# Mutations in a minibinder against a DUF4258 protein

The starting design was an 87-residue minibinder that laid its second and third helices against a DUF4258 domain-containing protein from Micrococcaceae.

Target sequence, possibly one domain of the protein: MVINFTTSAARHGISEEDALYAATHAVEKKPIIDRRGNKALLFIGPPHGQTDRLIEVIASFDGKDFLIYHAIDTGKRK

Starting design: SLKKKLKKLKKKAKKKNNDEILEYLEGLEKLVEAFDKFVKRKVKKAKKTKGKKKKKLIEEIKNLKEFFADVIEYFFEQLEEQLEAQQ

The two are predicted to dock like this:
Amino acid sequence: MVINFTTSAARHGISEEDALYAATHAVEKKPIIDRRGNKALLFIGPPHGQTDRLIEVIASFDGKDFLIYHAIDTGKRK
Amino acid sequence: SLKKKLKKLKKKAKKKNNDEILEYLEGLEKLVEAFDKFVKRKVKKAKKTKGKKKKKLIEEIKNLKEFFADVIEYFFEQLEEQLEAQQ
Repeated sequence: MVINFTTSAARHGISEEDALYAATHAVEKKPIIDRRGNKALLFIGPPHGQTDRLIEVIASFDGKDFLIYHAIDTGKRK
Repeated sequence: SLKKKLKKLKKKAKKKNNDEILEYLEGLEKLVEAFDKFVKRKVKKAKKTKGKKKKKLIEEIKNLKEFFADVIEYFFEQLEEQLEAQQ
């Protein structure tokens, strides 16, 4: 099994590295139901250490694939 | 330990004839292995690194392990709750 990152570079300008940084430095995390109806964990954190921006990152697992999605740039500041 | 918890919950799923949860739990075991491999790659990079960059990588690995633990715990608890709700 490989960890699958859904990159947002083309749609949101956010890299795999940024998504992982936000997830690992999250200031908020909460359970959600994703767009496919699956249980997932939402992380809100900065995309790197030199910004006050916060992005949303969704971690989902369906029993086969683990996916990290970038949901949106929150517009919120730390 | 997590391996003990997974083994126990798999036994419970088998006793309740819940093949769907059993398949999820087997997938979760593979996810733990994938997370371990990902961490090992970061540790190998940290061993090749010196100074302030090494200290940064070590902190990154700590945060990564905590993130992975949170993810695994969440999905394990969801499966546990689903199995407990089954009659």

All structures and binding outcomes here were predicted by computation, and none was measured.

On binder helix 3, F67 sat among target L20, A23, T24, F43 and I68, between a helix and the strands, while binder V71 covered target F43 and F66. Binder Y74, F75 and Q78 continued along the strands. Binder N63 hydrogen-bonded to target H25, and binder D70 formed a salt bridge with target K29. From helix 2, binder Y24, L28, L31 and F35 lined a surface that included target M1, I3, F61, G63 and F66.

Each round mutated the incumbent, meaning the best design so far.

## Round 1: F75L and Q78F

Binder F75 rested against target A40, S60 and F61, and binder Q78 hydrogen-bonded to target K39. The binder with F75L and Q78F was predicted to bind less avidly than the starting design, which remained the incumbent.

L75 touched target K39 and F61, while F78 lay against K39 without the hydrogen bond. Either the altered packing or the lost bond could have contributed.

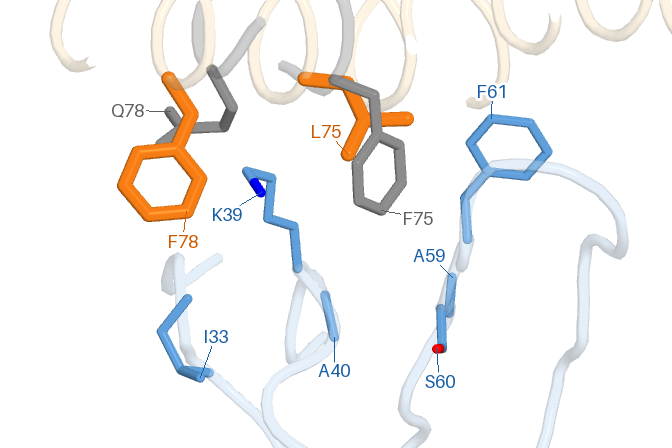
F75L and Q78F near target K39, A40, S60 and F61, with old side chains gray, new ones orange and target residues blue. In every panel, a dashed line is a polar contact in that particular model; the text counts only contacts that most of the models share.

## Round 2: F75N

F75N put a small polar amide in place of the binder ring that touched target A40, S60 and F61. The modelled interface was plausibly more stable, and this variant became the incumbent.

N75 kept only the contact with target F61, but binder F67 now also reached target A59 and F66. Removing the ring may have let helix 3 settle more closely around F67.

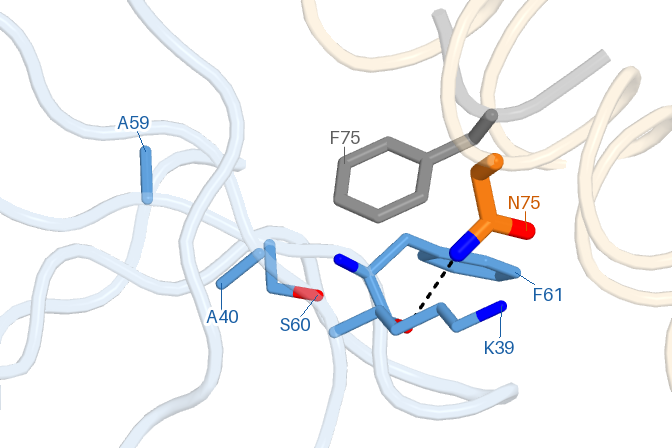
F75N beside target A40, S60 and F61.

## Round 3: L31Y

Binder L31, on helix 2 against target F61 and F66, became tyrosine. The L31Y variant was predicted to be about as good a binder as the incumbent and was not carried forward.

Y31 kept both neighbours and hydrogen-bonded to the backbone of target V2, while binder Q78 lost its hydrogen bond to target K39. The site apparently had room for a ring, with gains and losses perhaps cancelling.

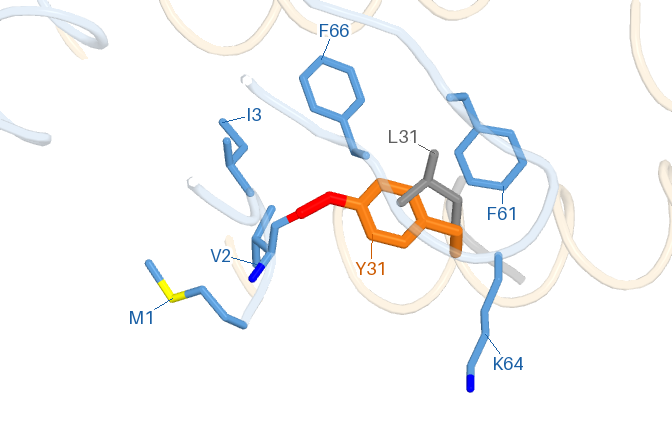
L31Y among target V2, F61 and F66.

## Round 4: F67L and Q78E

Binder F67 filled the largely hydrophobic pocket between target L20, A23, T24 and the strands, and binder Q78 hydrogen-bonded to target K39. Given F67L and Q78E, binding was expected to be greatly diminished, and both were dropped.

L67 no longer reached target L20, A59 or I68. E78 touched target K39 but formed no salt bridge despite its opposite charge. An underfilled pocket was a likely cause, although the mutations were not tested separately.

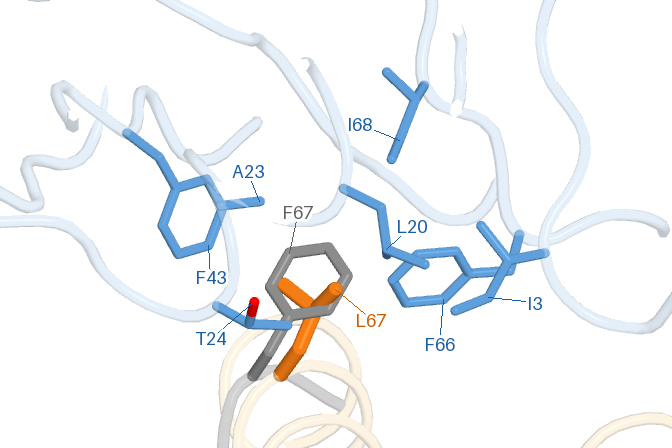
F67L among target L20, A23, T24, F43 and I68.

## Round 5: F67D

F67D replaced the binder ring enclosed by target L20, F43, F66 and their neighbours with aspartate. This binder was predicted to bind far less avidly than the incumbent, which stood.

No reliable binding arrangement emerged. A short carboxylate would probably leave the pocket unfilled and be costly to remove from water.

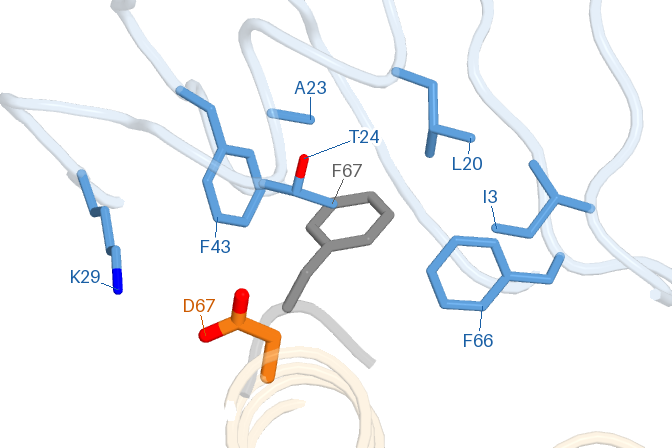
F67D superimposed on the earlier design's pose, with target L20, T24, F43 and F66.

## Round 6: F68D

Binder F68, which contacted target V2, I3 and F66, became aspartate. The computed interface after F68D was plausibly much less stable, and the mutation was discarded.

The variant could not be placed on the target with confidence. A charge probably suited these nonpolar neighbours poorly, and may also have disturbed the binder's own helix packing.

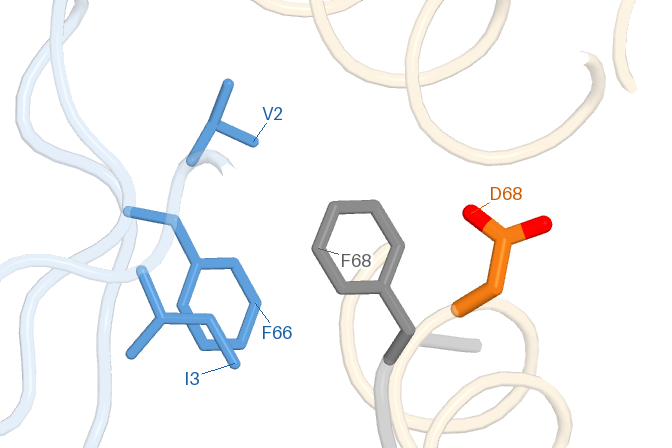
F68D overlaid on the earlier design's pose, beside target V2, I3 and F66.

## Round 7: G27I and D70V

Binder G27 only grazed target F61 and G63, while binder D70 paired with target K29 and touched F43. The variant with G27I and D70V was predicted to be a far worse binder than the incumbent and was set aside.

Its position on the target was uncertain. Valine could not keep the salt bridge, and isoleucine may have crowded the target loop, so either could have been responsible.

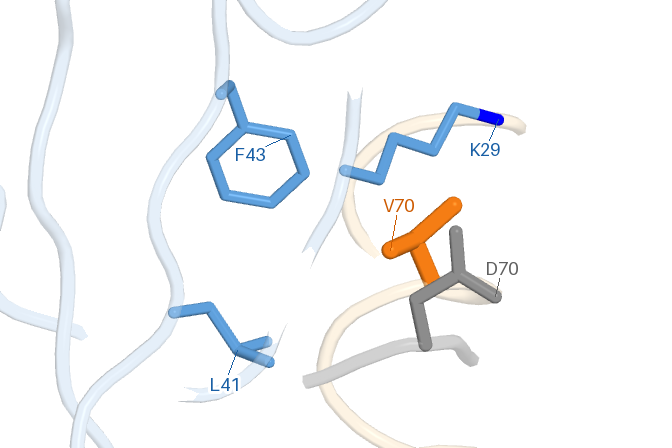
D70V near target K29, L41 and F43.

## Round 8: F67I

Binder F67, spanning the pocket from target L20 to F43 and F66, became isoleucine. Given F67I, the expectation was sharply diminished binding, and the incumbent was retained.

The prediction gave no dependable pose. Hydrophobicity alone seemed insufficient, perhaps because a shorter side chain, branched near the backbone, could not match the ring's reach and flat shape.

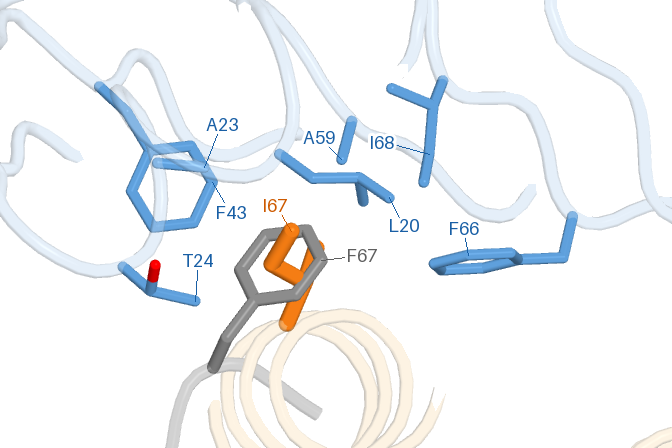
F67I surrounded by target L20, A23, F43, A59 and F66.

## Round 9: F68M and Y74Q

Binder F68 touched target V2, I3 and F66, and binder Y74 lay across target P31, K39, A40 and L41. The binder with F68M and Y74Q was expected to bind much less avidly than the incumbent, so neither mutation was kept.

M68 lost target V2, Q74 lost target P31 and A40, and binder Q78 lost its hydrogen bond. Reduced aromatic coverage at either site could have explained the decline.

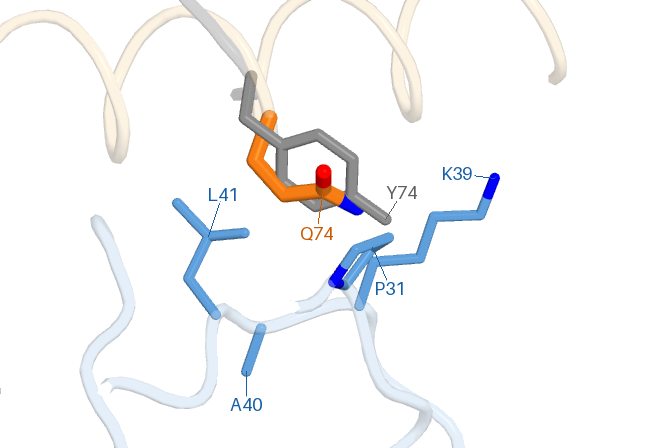
Y74Q against target P31, K39, A40 and L41.

## Round 10: L28H and F67K

Binder L28 leaned on target F61, and binder F67 occupied the pocket beside target F43. After L28H and F67K, the predicted interface was plausibly far less stable, and the incumbent stayed.

No well-defined complex was obtained. Burying a lysine charge was a likely cause, in line with the earlier F67 variants, but the effect of H28 could not be separated.

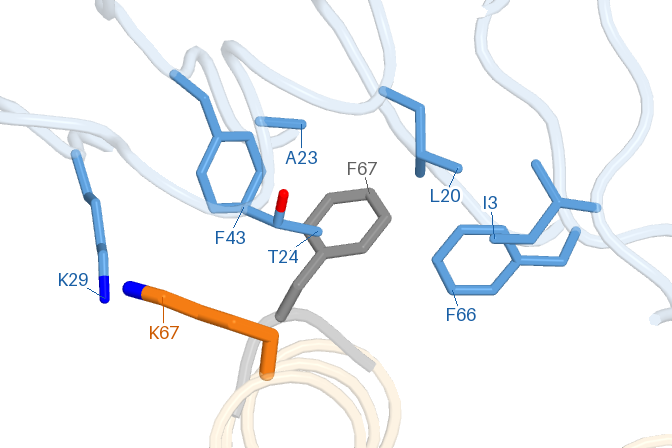
F67K placed on the earlier design's pose, with target L20, T24, F43 and F66.

## Round 11: G27Y

G27Y added a large ring where the binder's glycine had made only glancing contact with target F61 and G63. The variant was computed to be a much worse binder than the incumbent and was dropped.

Y27 met target G63 and K64. Target K39 gained a salt bridge to binder E81 but lost its hydrogen bond to binder Q78. These contacts did not explain so large a decline, though added bulk may have hindered helix 2 from approaching the loop.

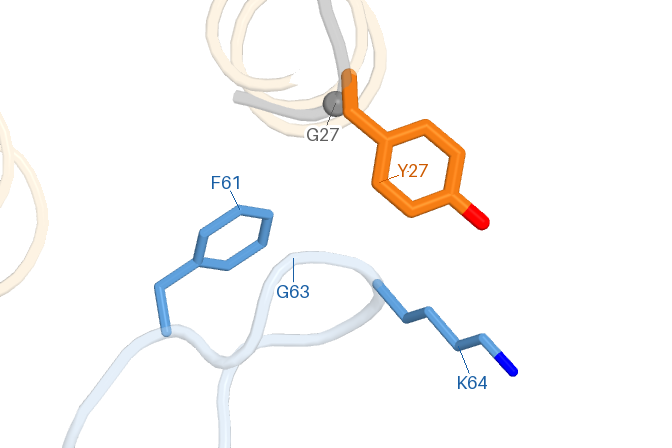
G27Y beside target F61, G63 and K64.

## Round 12: F38L and F68Y

In the incumbent, binder F38 had no persistent target contact, whereas binder F68 touched target V2, I3 and F66. Given F38L and F68Y, binding was expected to be diminished, and the pair was not adopted.

L38 just brushed target I3, and Y68 held no consistent contact. The added hydroxyl may have been unwelcome on this nonpolar patch, although F38L could also have altered the binder's internal packing.

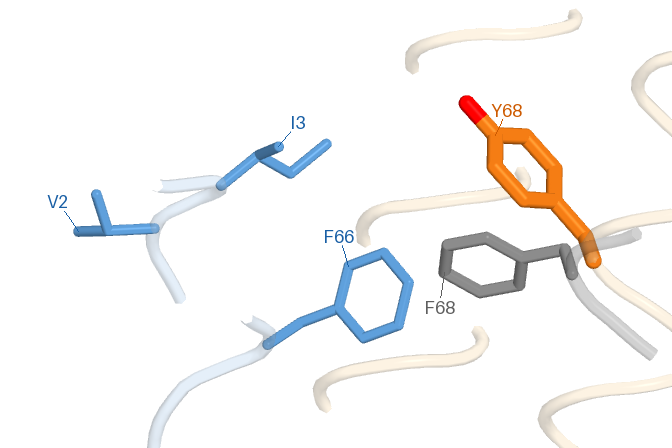
F68Y near target V2, I3 and F66.

## Round 13: F67V

Valine replaced binder F67, whose ring bridged the target helix at L20, A23 and T24 and the adjacent strands. The binder with F67V was predicted to bind far less avidly, leaving the incumbent in place.

V67 touched only target F43, and binder N63 lost its hydrogen bond to target H25. Valine was probably too small for the pocket, and new contacts from binder L64 and E66 apparently did not compensate.

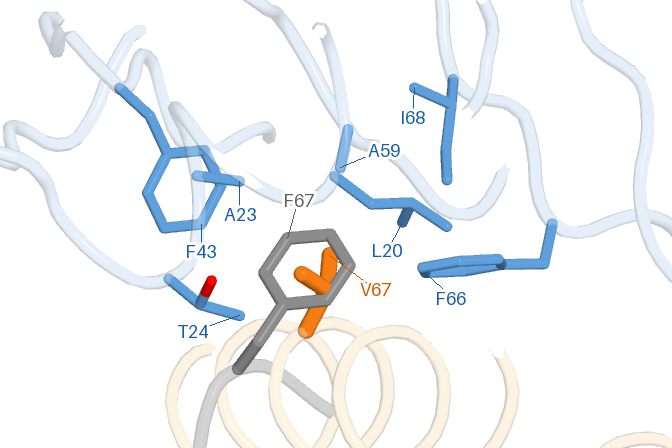
F67V among target L20, T24, F43, F66 and I68.

## Round 14: K50G and Q78L

Binder K50 lay in a loop without lasting target contact, and binder Q78 both touched and hydrogen-bonded to target K39. After K50G and Q78L, the modelled interface was plausibly more stable. Both joined F75N in the new incumbent.

G50 still made no regular contact, and L78 lay against target K39. Binder F67 gained target I3 and binder I72 gained target F66, while binder Y24 lost target D62 and binder N75 lost target F61. Leucine may have suited the lysine's aliphatic stem, or glycine may have relaxed the loop; neither was isolated.

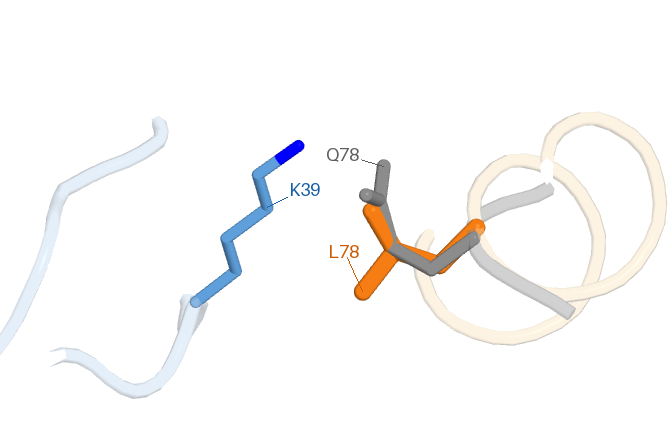
Q78L alongside target K39.

## Round 15: Y24A and Y74R

Binder Y24 touched target F61 and G63 and hydrogen-bonded to the F61 backbone, while binder Y74 covered target P31, K39, A40 and L41. The variant with Y24A and Y74R was predicted to be a far worse binder than the incumbent and was discarded.

Its placement was unreliable. Alanine removed both ring and hydroxyl, and arginine brought positive charge near target K39, so either could have contributed.

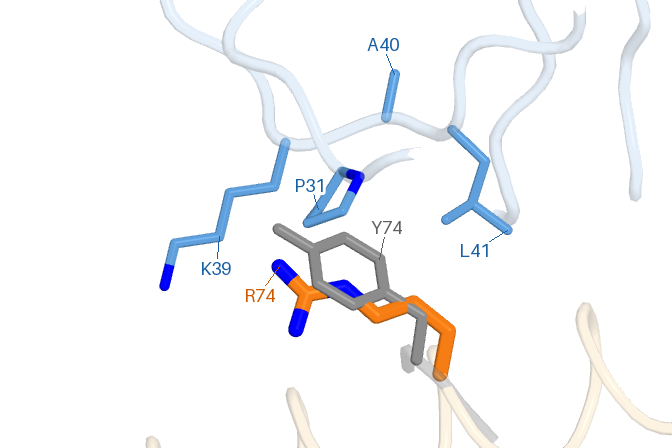
Y74R near target P31, K39, A40 and L41.

## Round 16: L31K

Binder L31, nestled against target F61 and F66, became lysine. Given L31K, binding was expected to be greatly diminished, and the incumbent was kept.

K31 retained both neighbours, reached target K64 and formed a salt bridge with target D65. However, binder F67 lost target L20 and F66, and binder V71 lost target A59. Accommodating a charge beside the aromatic rings may have loosened the central packing.

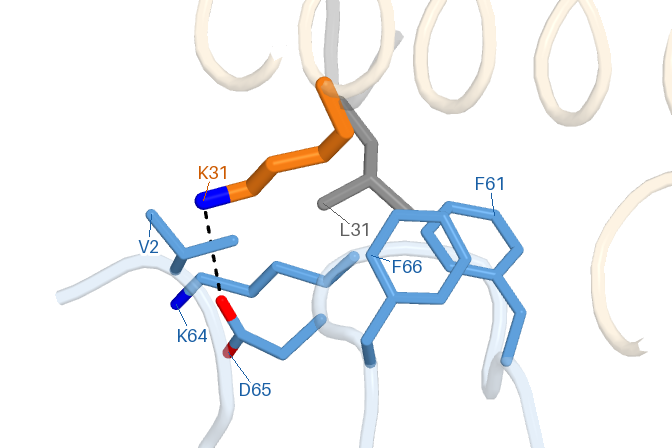
L31K with target F61, K64, D65 and F66.

## The final design and what the target favours

The best design carried K50G, F75N and Q78L. It was predicted to bind far better than the starting design, with a confidently modelled interface.

Final design: SLKKKLKKLKKKAKKKNNDEILEYLEGLEKLVEAFDKFVKRKVKKAKKTGGKKKKKLIEEIKNLKEFFADVIEYNFELLEEQLEAQQ

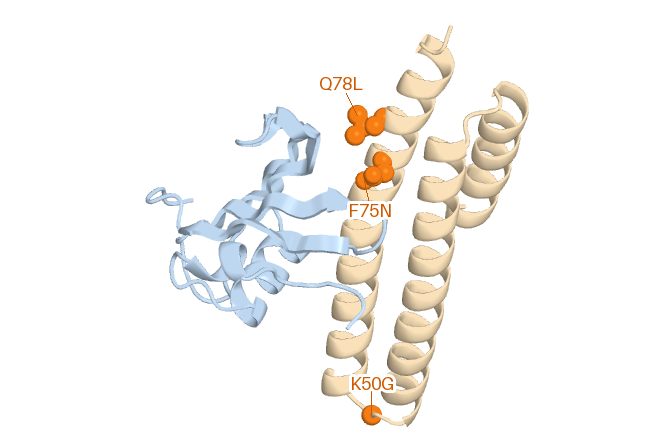
The final complex, with the target pale blue, the binder pale orange and side chains differing from the start as orange spheres.

Above all, the predictions favoured phenylalanine at binder position 67, in the pocket lined by target L20, A23, T24, F43, F66 and I68. Every variant with an aliphatic or charged residue there fared far worse. They also favoured keeping binder F68 against target F66, and leucine or tyrosine at binder position 31. Binder Y24, L28, D70 and Y74 appeared worth retaining, though each was changed only in a pair. Binder N63 and V71 supplied a hydrogen bond and nonpolar packing but were never varied.

At the edge, the predictions preferred asparagine to phenylalanine at binder position 75, and favoured leucine at 78 together with glycine at 50. They disfavoured bulk at binder position 27 and charge at 31, 67 or 68. A new hydrogen bond or salt bridge did not by itself ensure better predicted binding, whereas both improvements came with fuller packing around binder F67.